Reshaping a nanobody against a Chloroflexota protein-tyrosine-phosphatase

The starting design is a 119-residue nanobody that sits against a protein-tyrosine-phosphatase from Chloroflexota, using all three CDR loops and part of its framework.

Target sequence: MAQRPIRVLFVCTGNICRSPMAEAILRHKVAQLGLDGVIEVDSAGTDSWHVGERPHRGTIRELQRRGVPVPDHRARALTADDLRTFDYILTMDLDNLNAVRSLVRRTGANIEPRPILEFLDDPNAPMEVPDPYYERNFDEVYDLLDKAIDGFLETLIRTHRLTPRRS

Starting nanobody: QVKLQESGGGLVQPGESLTLSCAVSVRLSDFHSLGWYRQAPGKQREMVASIYSGGRANYLDSVKGRFTVSRDNTKNTVKLQMNSLKPEDTAIYYCNANTLEPGGAVGYWGQGTQVTVSS

Numbering is sequential along each chain, with no antibody scheme. The binder's CDR1 lies against target Thr46 and Asp47, CDR2 reaches target Asp95, and CDR3 meets target Leu78, Ala99, Leu103 and Arg106. The framework touches target Trp49, Tyr134 and Arg136.

All structures and binding changes here are computed predictions, unconfirmed by measurement. Each trial makes one or more swaps in the baseline, the best binder so far.

1. Is Ser33Tyr, at a CDR1 serine that grazes target Asp47, a weaker or stronger partner for the target? Weaker, the prediction says, so the baseline stays. The tyrosine finds no lasting contact and may add bulk that the loop cannot use.

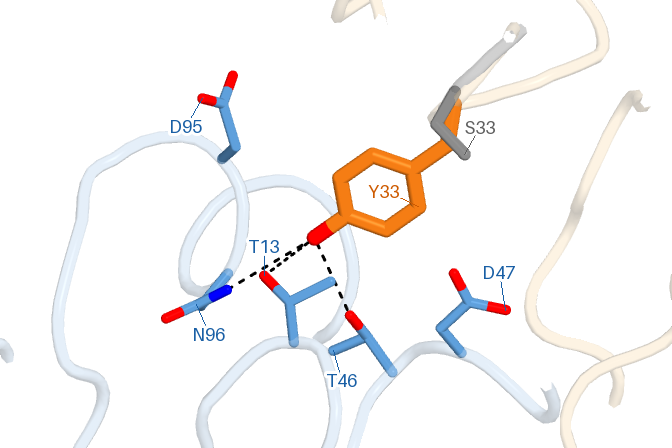
Ser33Tyr, with the old side chain gray, the new one orange, and target residues including Thr46, Asp47 and Asp95 blue. Only one of the repeated predictions is pictured each time, with dashes for its possible hydrogen bonds; a bond that most other predictions lack is treated as absent in the text.

2. How does Ser53His, at a CDR2 position with no stable target contact, bind compared with the baseline? About equally, as modelled, and Ser53 stays. Histidine also finds no partner, which probably explains the tie.

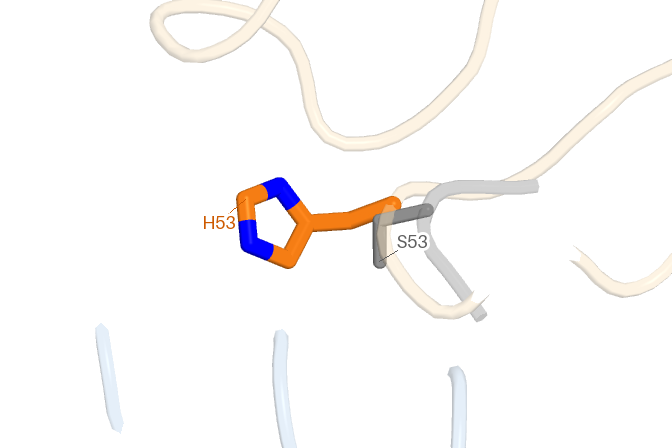
Ser53His, with no target residue near enough to draw.

3. Could Gly54Thr, at a CDR2 glycine that only brushes target Asp95, cost the binder some grip? No, the predicted grip tightens, and the swap is kept. Threonine rests against target Leu94 and Asp95 and hydrogen-bonds to the latter. Its methyl and hydroxyl groups seem to suit this partly greasy, partly polar spot.

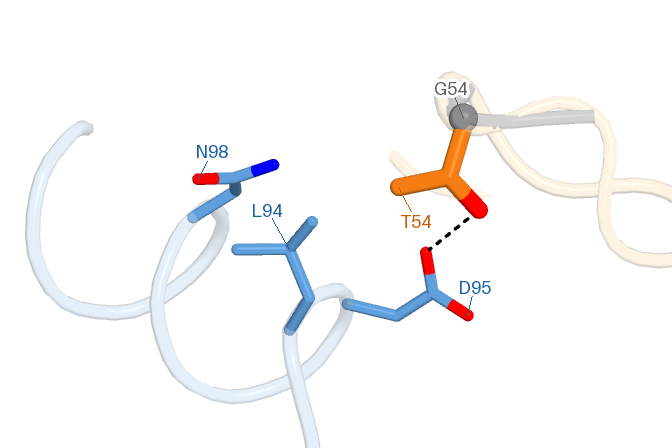
Gly54Thr beside target Leu94, Asp95 and Asn98.

4. Binder His32 hydrogen-bonds to the backbone of target Thr46, binder Thr54 holds target Leu94 and Asp95, and binder Pro102 meets target Ala80, Leu103 and Thr107. If built, would His32Tyr + Thr54Arg + Pro102Gly beat the baseline? Probably not; it is predicted to fall far short and is dropped. The variant cannot be placed reliably on the target. Larger side chains or a floppier CDR3 could be responsible, but no swap can be singled out.

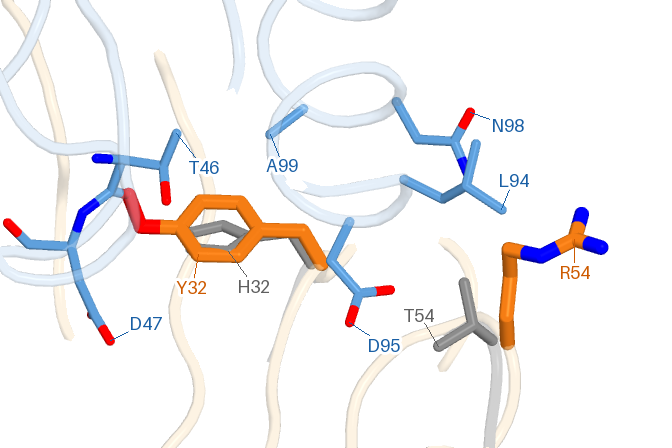
His32Tyr and Thr54Arg with target Thr46, Asp47, Leu94 and Asp95.

5. Binder His32 sits on target Thr46 and Ala99, binder Tyr52 leans on target Asp95, and binder Thr99 skims target Arg106. Is His32Ser + Tyr52Lys + Thr99Arg a weaker or stronger partner? Stronger, by prediction, and all three swaps carry forward. The serine makes only light contact, the lysine lies against target Asp95, and the arginine presses on target Arg106 despite their like charges. Binder Asp30 gains a hydrogen bond to target Ser102 and a salt bridge to target Arg105, while several framework contacts vanish. These new bonds and a positive charge near target Asp95 may help, but the swaps' effects cannot be separated.

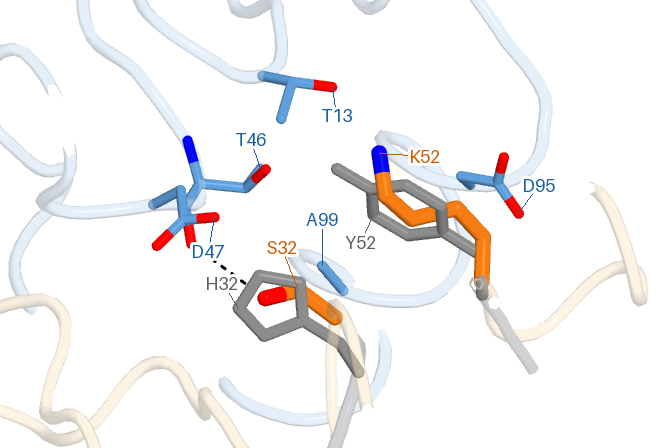
His32Ser and Tyr52Lys with target Thr46, Asp47, Asp95 and Ala99.

6. Binder Lys52 and Thr54 both touch target Asp95, while binder Leu100 nestles among target Thr46, Leu78, Ala99 and Leu103. How does Lys52Glu + Thr54Tyr + Leu100Trp bind compared with the baseline? Far more weakly, as computed, so it is discarded. No trustworthy binding arrangement emerges. Repulsion from target Asp95 and crowding by the new rings are plausible causes.

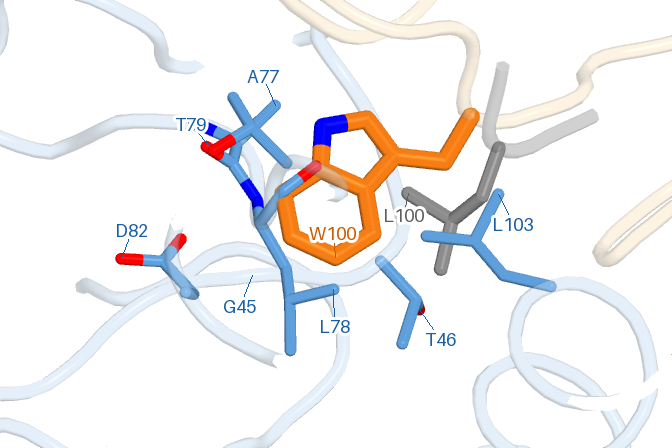
Leu100Trp, laid onto the earlier design's pose, with target Thr46, Leu78 and Leu103.

7. Could Glu101Trp, replacing a CDR3 glutamate salt-bridged to target Arg106, cost some grip? Yes, the predicted grip loosens sharply, and Glu101 stays. Tryptophan lies against that arginine but cannot form the bridge, and binder Asp30 loses its bonds to target Ser102 and Arg105. Packing appears to be a poor substitute for negative charge here.

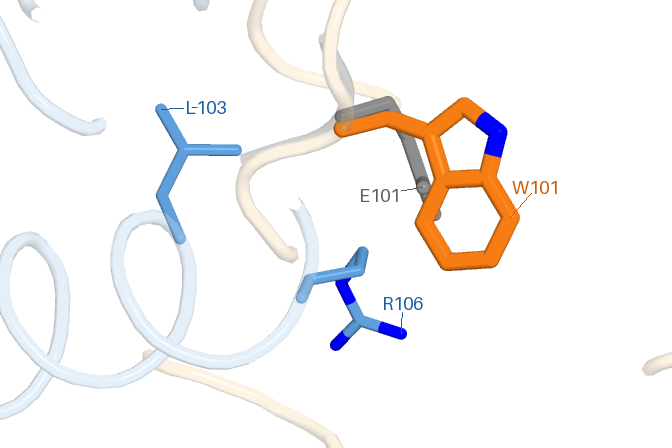
Glu101Trp beside target Leu103 and Arg106.

8. Binder Asp30 hydrogen-bonds to target Ser102 and pairs with target Arg105. Would Asp30Asn, once made, outdo the baseline? Probably not; it is expected to bind less well, so Asp30 stays. Asparagine keeps the hydrogen bond but loses the salt bridge. Because the two side chains are similar in shape, the missing charge is the likely cause.

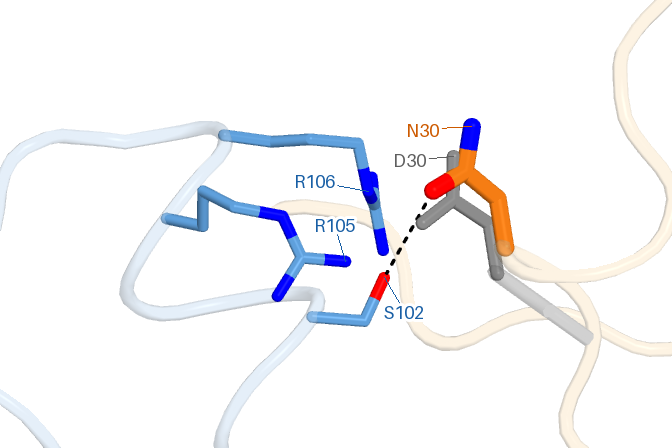
Asp30Asn with target Ser102, Arg105 and Arg106.

9. Binder Ser32 grazes target Thr46 and Ala99, binder Thr54 holds target Leu94 and Asp95, and binder Ala105 rests on target Asp47 and Ser48. Is Ser32Asn + Thr54Ser + Ala105Gln a weaker or stronger partner? Weaker, the model suggests, and the baseline stands. New hydrogen bonds reach target Thr46, Asp47 and Ser48, but packing against target Leu94, Leu78 and Trp49 is lost. Polar groups must shed water to bond, so the gains may not repay those losses.

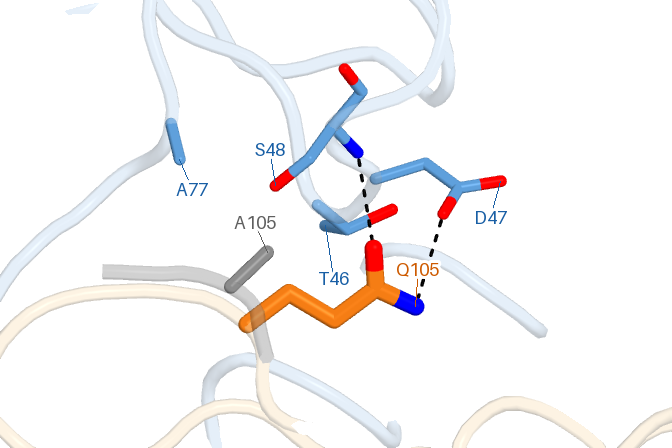
Ala105Gln with target Thr46, Asp47, Ser48 and Ala77.

10. How does Ser33Pro, at the serine that lightly touches target Asp47, bind compared with the baseline? More tightly, as predicted, and it becomes the baseline. Proline makes no lasting target contact itself. Binder Ser32 gains a hydrogen bond to target Asp95 as binder Thr54 loses its own, and binder Asp30 and Pro102 settle against target Ser102 and Leu103, respectively. Proline may act indirectly by restraining CDR1.

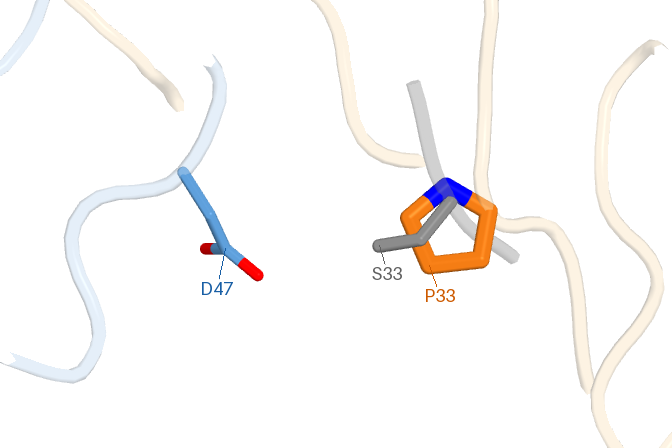
Ser33Pro near target Asp47.

11. Binder Ser32 bonds to target Asp95, binder Leu100 sits among target Thr46, Ala99 and Leu103, and binder Gly104 skims target Ala77 to Thr79. Could Ser32Arg + Leu100Val + Gly104Asp cost some grip? Yes, the modelled grip loosens greatly, and none is kept. The arginine touches target Asp95 and Ala99 without the hydrogen bond, the valine trades target Ala99 for Leu78, and the aspartate hardly engages. Any of the three could contribute.

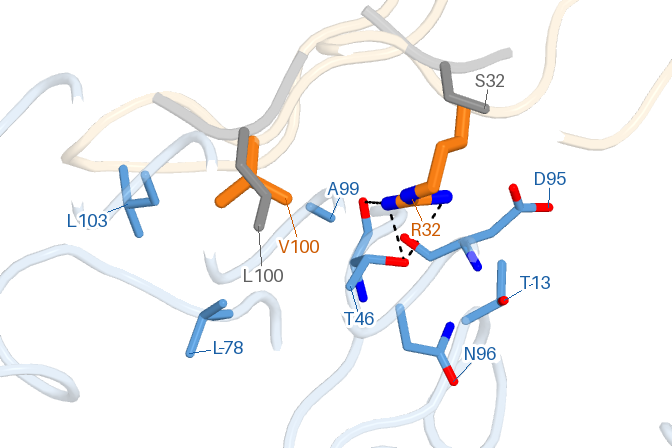
Leu100Val and Ser32Arg with target Leu78, Asp95, Ala99 and Leu103.

12. If built, would Ser32Asp, replacing the serine hydrogen-bonded to target Asp95, beat the baseline? Probably not; its predicted binding falls short, and Ser32 stays. The swap puts two negative charges close together. Their repulsion probably outweighs the bonds that binder Thr54 and Arg56 gain with target Asp95.

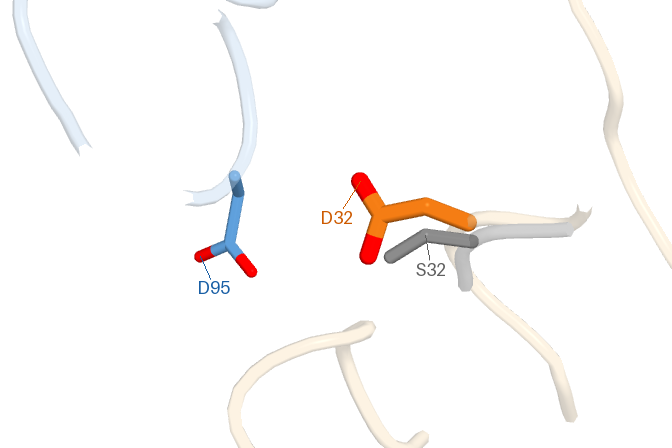
Ser32Asp beside target Asp95.

13. Is Lys52Phe, at the lysine resting on target Asp95, a weaker or stronger partner? Much weaker, by prediction, so Lys52 stays. Phenylalanine touches the same residue, so the contacts alone do not explain the drop. A flexible, positive side chain may suit this acidic neighbour better than a nonpolar ring.

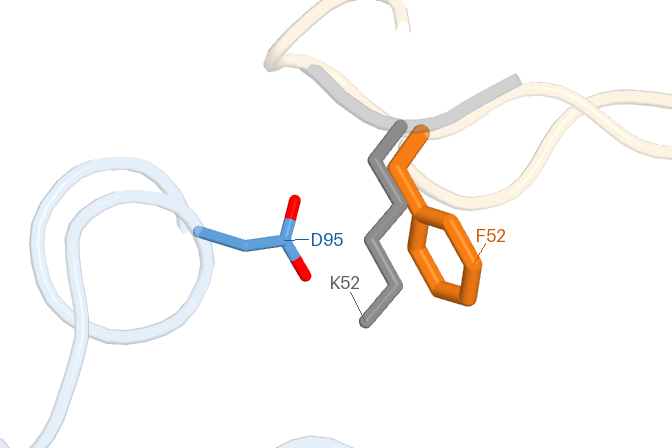
Lys52Phe beside target Asp95.

14. Binder Arg99, Leu100 and Glu101 all engage target Arg106, through packing, a backbone hydrogen bond and a salt bridge, respectively. How does Arg99Asp + Leu100Trp + Glu101Tyr bind compared with the baseline? Far more weakly, as modelled, and it is set aside. Its position on the target is too uncertain to assign contacts. Removing the glutamate's charge may hurt, as in trial 7, and tryptophan may overfill the leucine's niche.

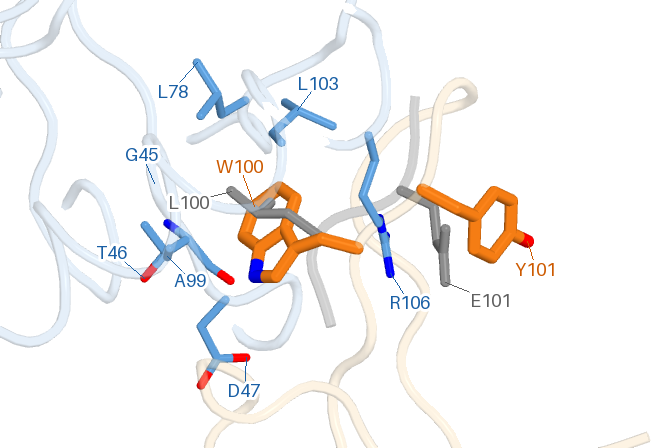
Leu100Trp and Glu101Tyr with target Thr46, Leu78, Leu103 and Arg106.

15. Could Gly104Tyr, at the CDR3 glycine that brushes target Ala77, Leu78 and Thr79, cost some grip? Yes, the computed grip loosens markedly, and Gly104 stays. Tyrosine finds no steady partner, and the contact shifts elsewhere do not explain so large a loss. The loop may need glycine's small size or backbone freedom.

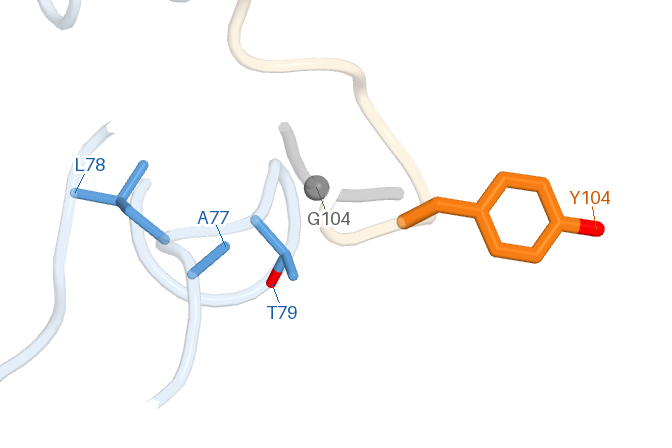
Gly104Tyr near target Ala77, Leu78 and Thr79.

16. Would Lys52Gly, removing the side chain that lies on target Asp95, outdo the baseline if made? Probably not; it is predicted to bind more weakly, and Lys52 stays. Glycine scarcely reaches that aspartate, which also loses its bond to binder Ser32 and its packing with binder Thr54, though it gains a backbone hydrogen bond with the latter. Lysine may help organize this cluster.

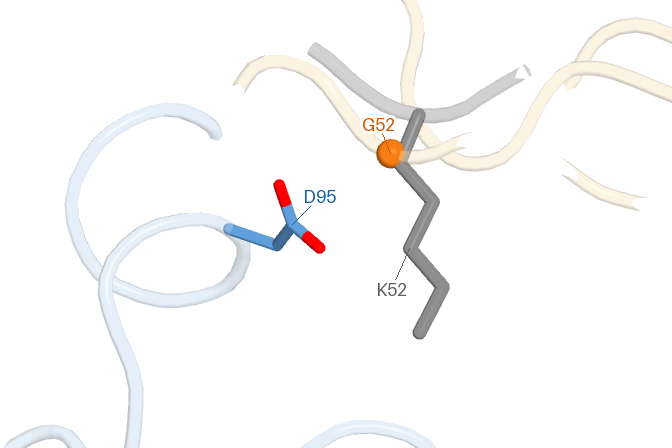
Lys52Gly beside target Asp95.

The best design is the baseline from trial 10, carrying His32Ser + Ser33Pro + Tyr52Lys + Gly54Thr + Thr99Arg. It is predicted to bind far better than the start, and its interface is modelled with confidence.

Final nanobody: QVKLQESGGGLVQPGESLTLSCAVSVRLSDFSPLGWYRQAPGKQREMVASIKSTGRANYLDSVKGRFTVSRDNTKNTVKLQMNSLKPEDTAIYYCNANRLEPGGAVGYWGQGTQVTVSS

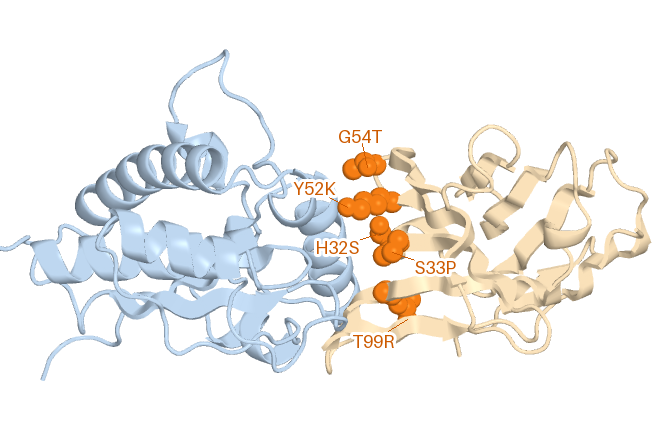
The whole final complex, with the target pale blue, the binder pale orange and the side chains that differ from the start as orange spheres.

What does this target want from a binder? Around target Asp95, the predictions favor the binder's positive Lys52 and small hydroxyl-bearing side chains. Binder Ser32 and Ser53 hydrogen-bond to that aspartate, while binder Thr54 rests on it and on target Leu94. Opposite target Arg105 and Arg106, they favor acids, the binder's Asp30 and Glu101.

In the favored CDR3, Leu100 fills the niche formed by target Thr46, Ala99 and Leu103. Binder Pro102 pairs backbone to backbone with target Ala80, binder Ala105 lies on target Asp47 and Ser48, and binder Arg99 touches target Arg106. These four binder positions change only in combined swaps, so their individual needs are less certain. The predictions also favor binder Pro33 and Gly104, probably for loop shape.

On the binder, they argue against an acid at 32, loss of the negative charge at 30 or 101, phenylalanine or glycine at 52, and tyrosine at 33 or 104. Tryptophan at 100 is also suspect, although it appears only alongside other swaps.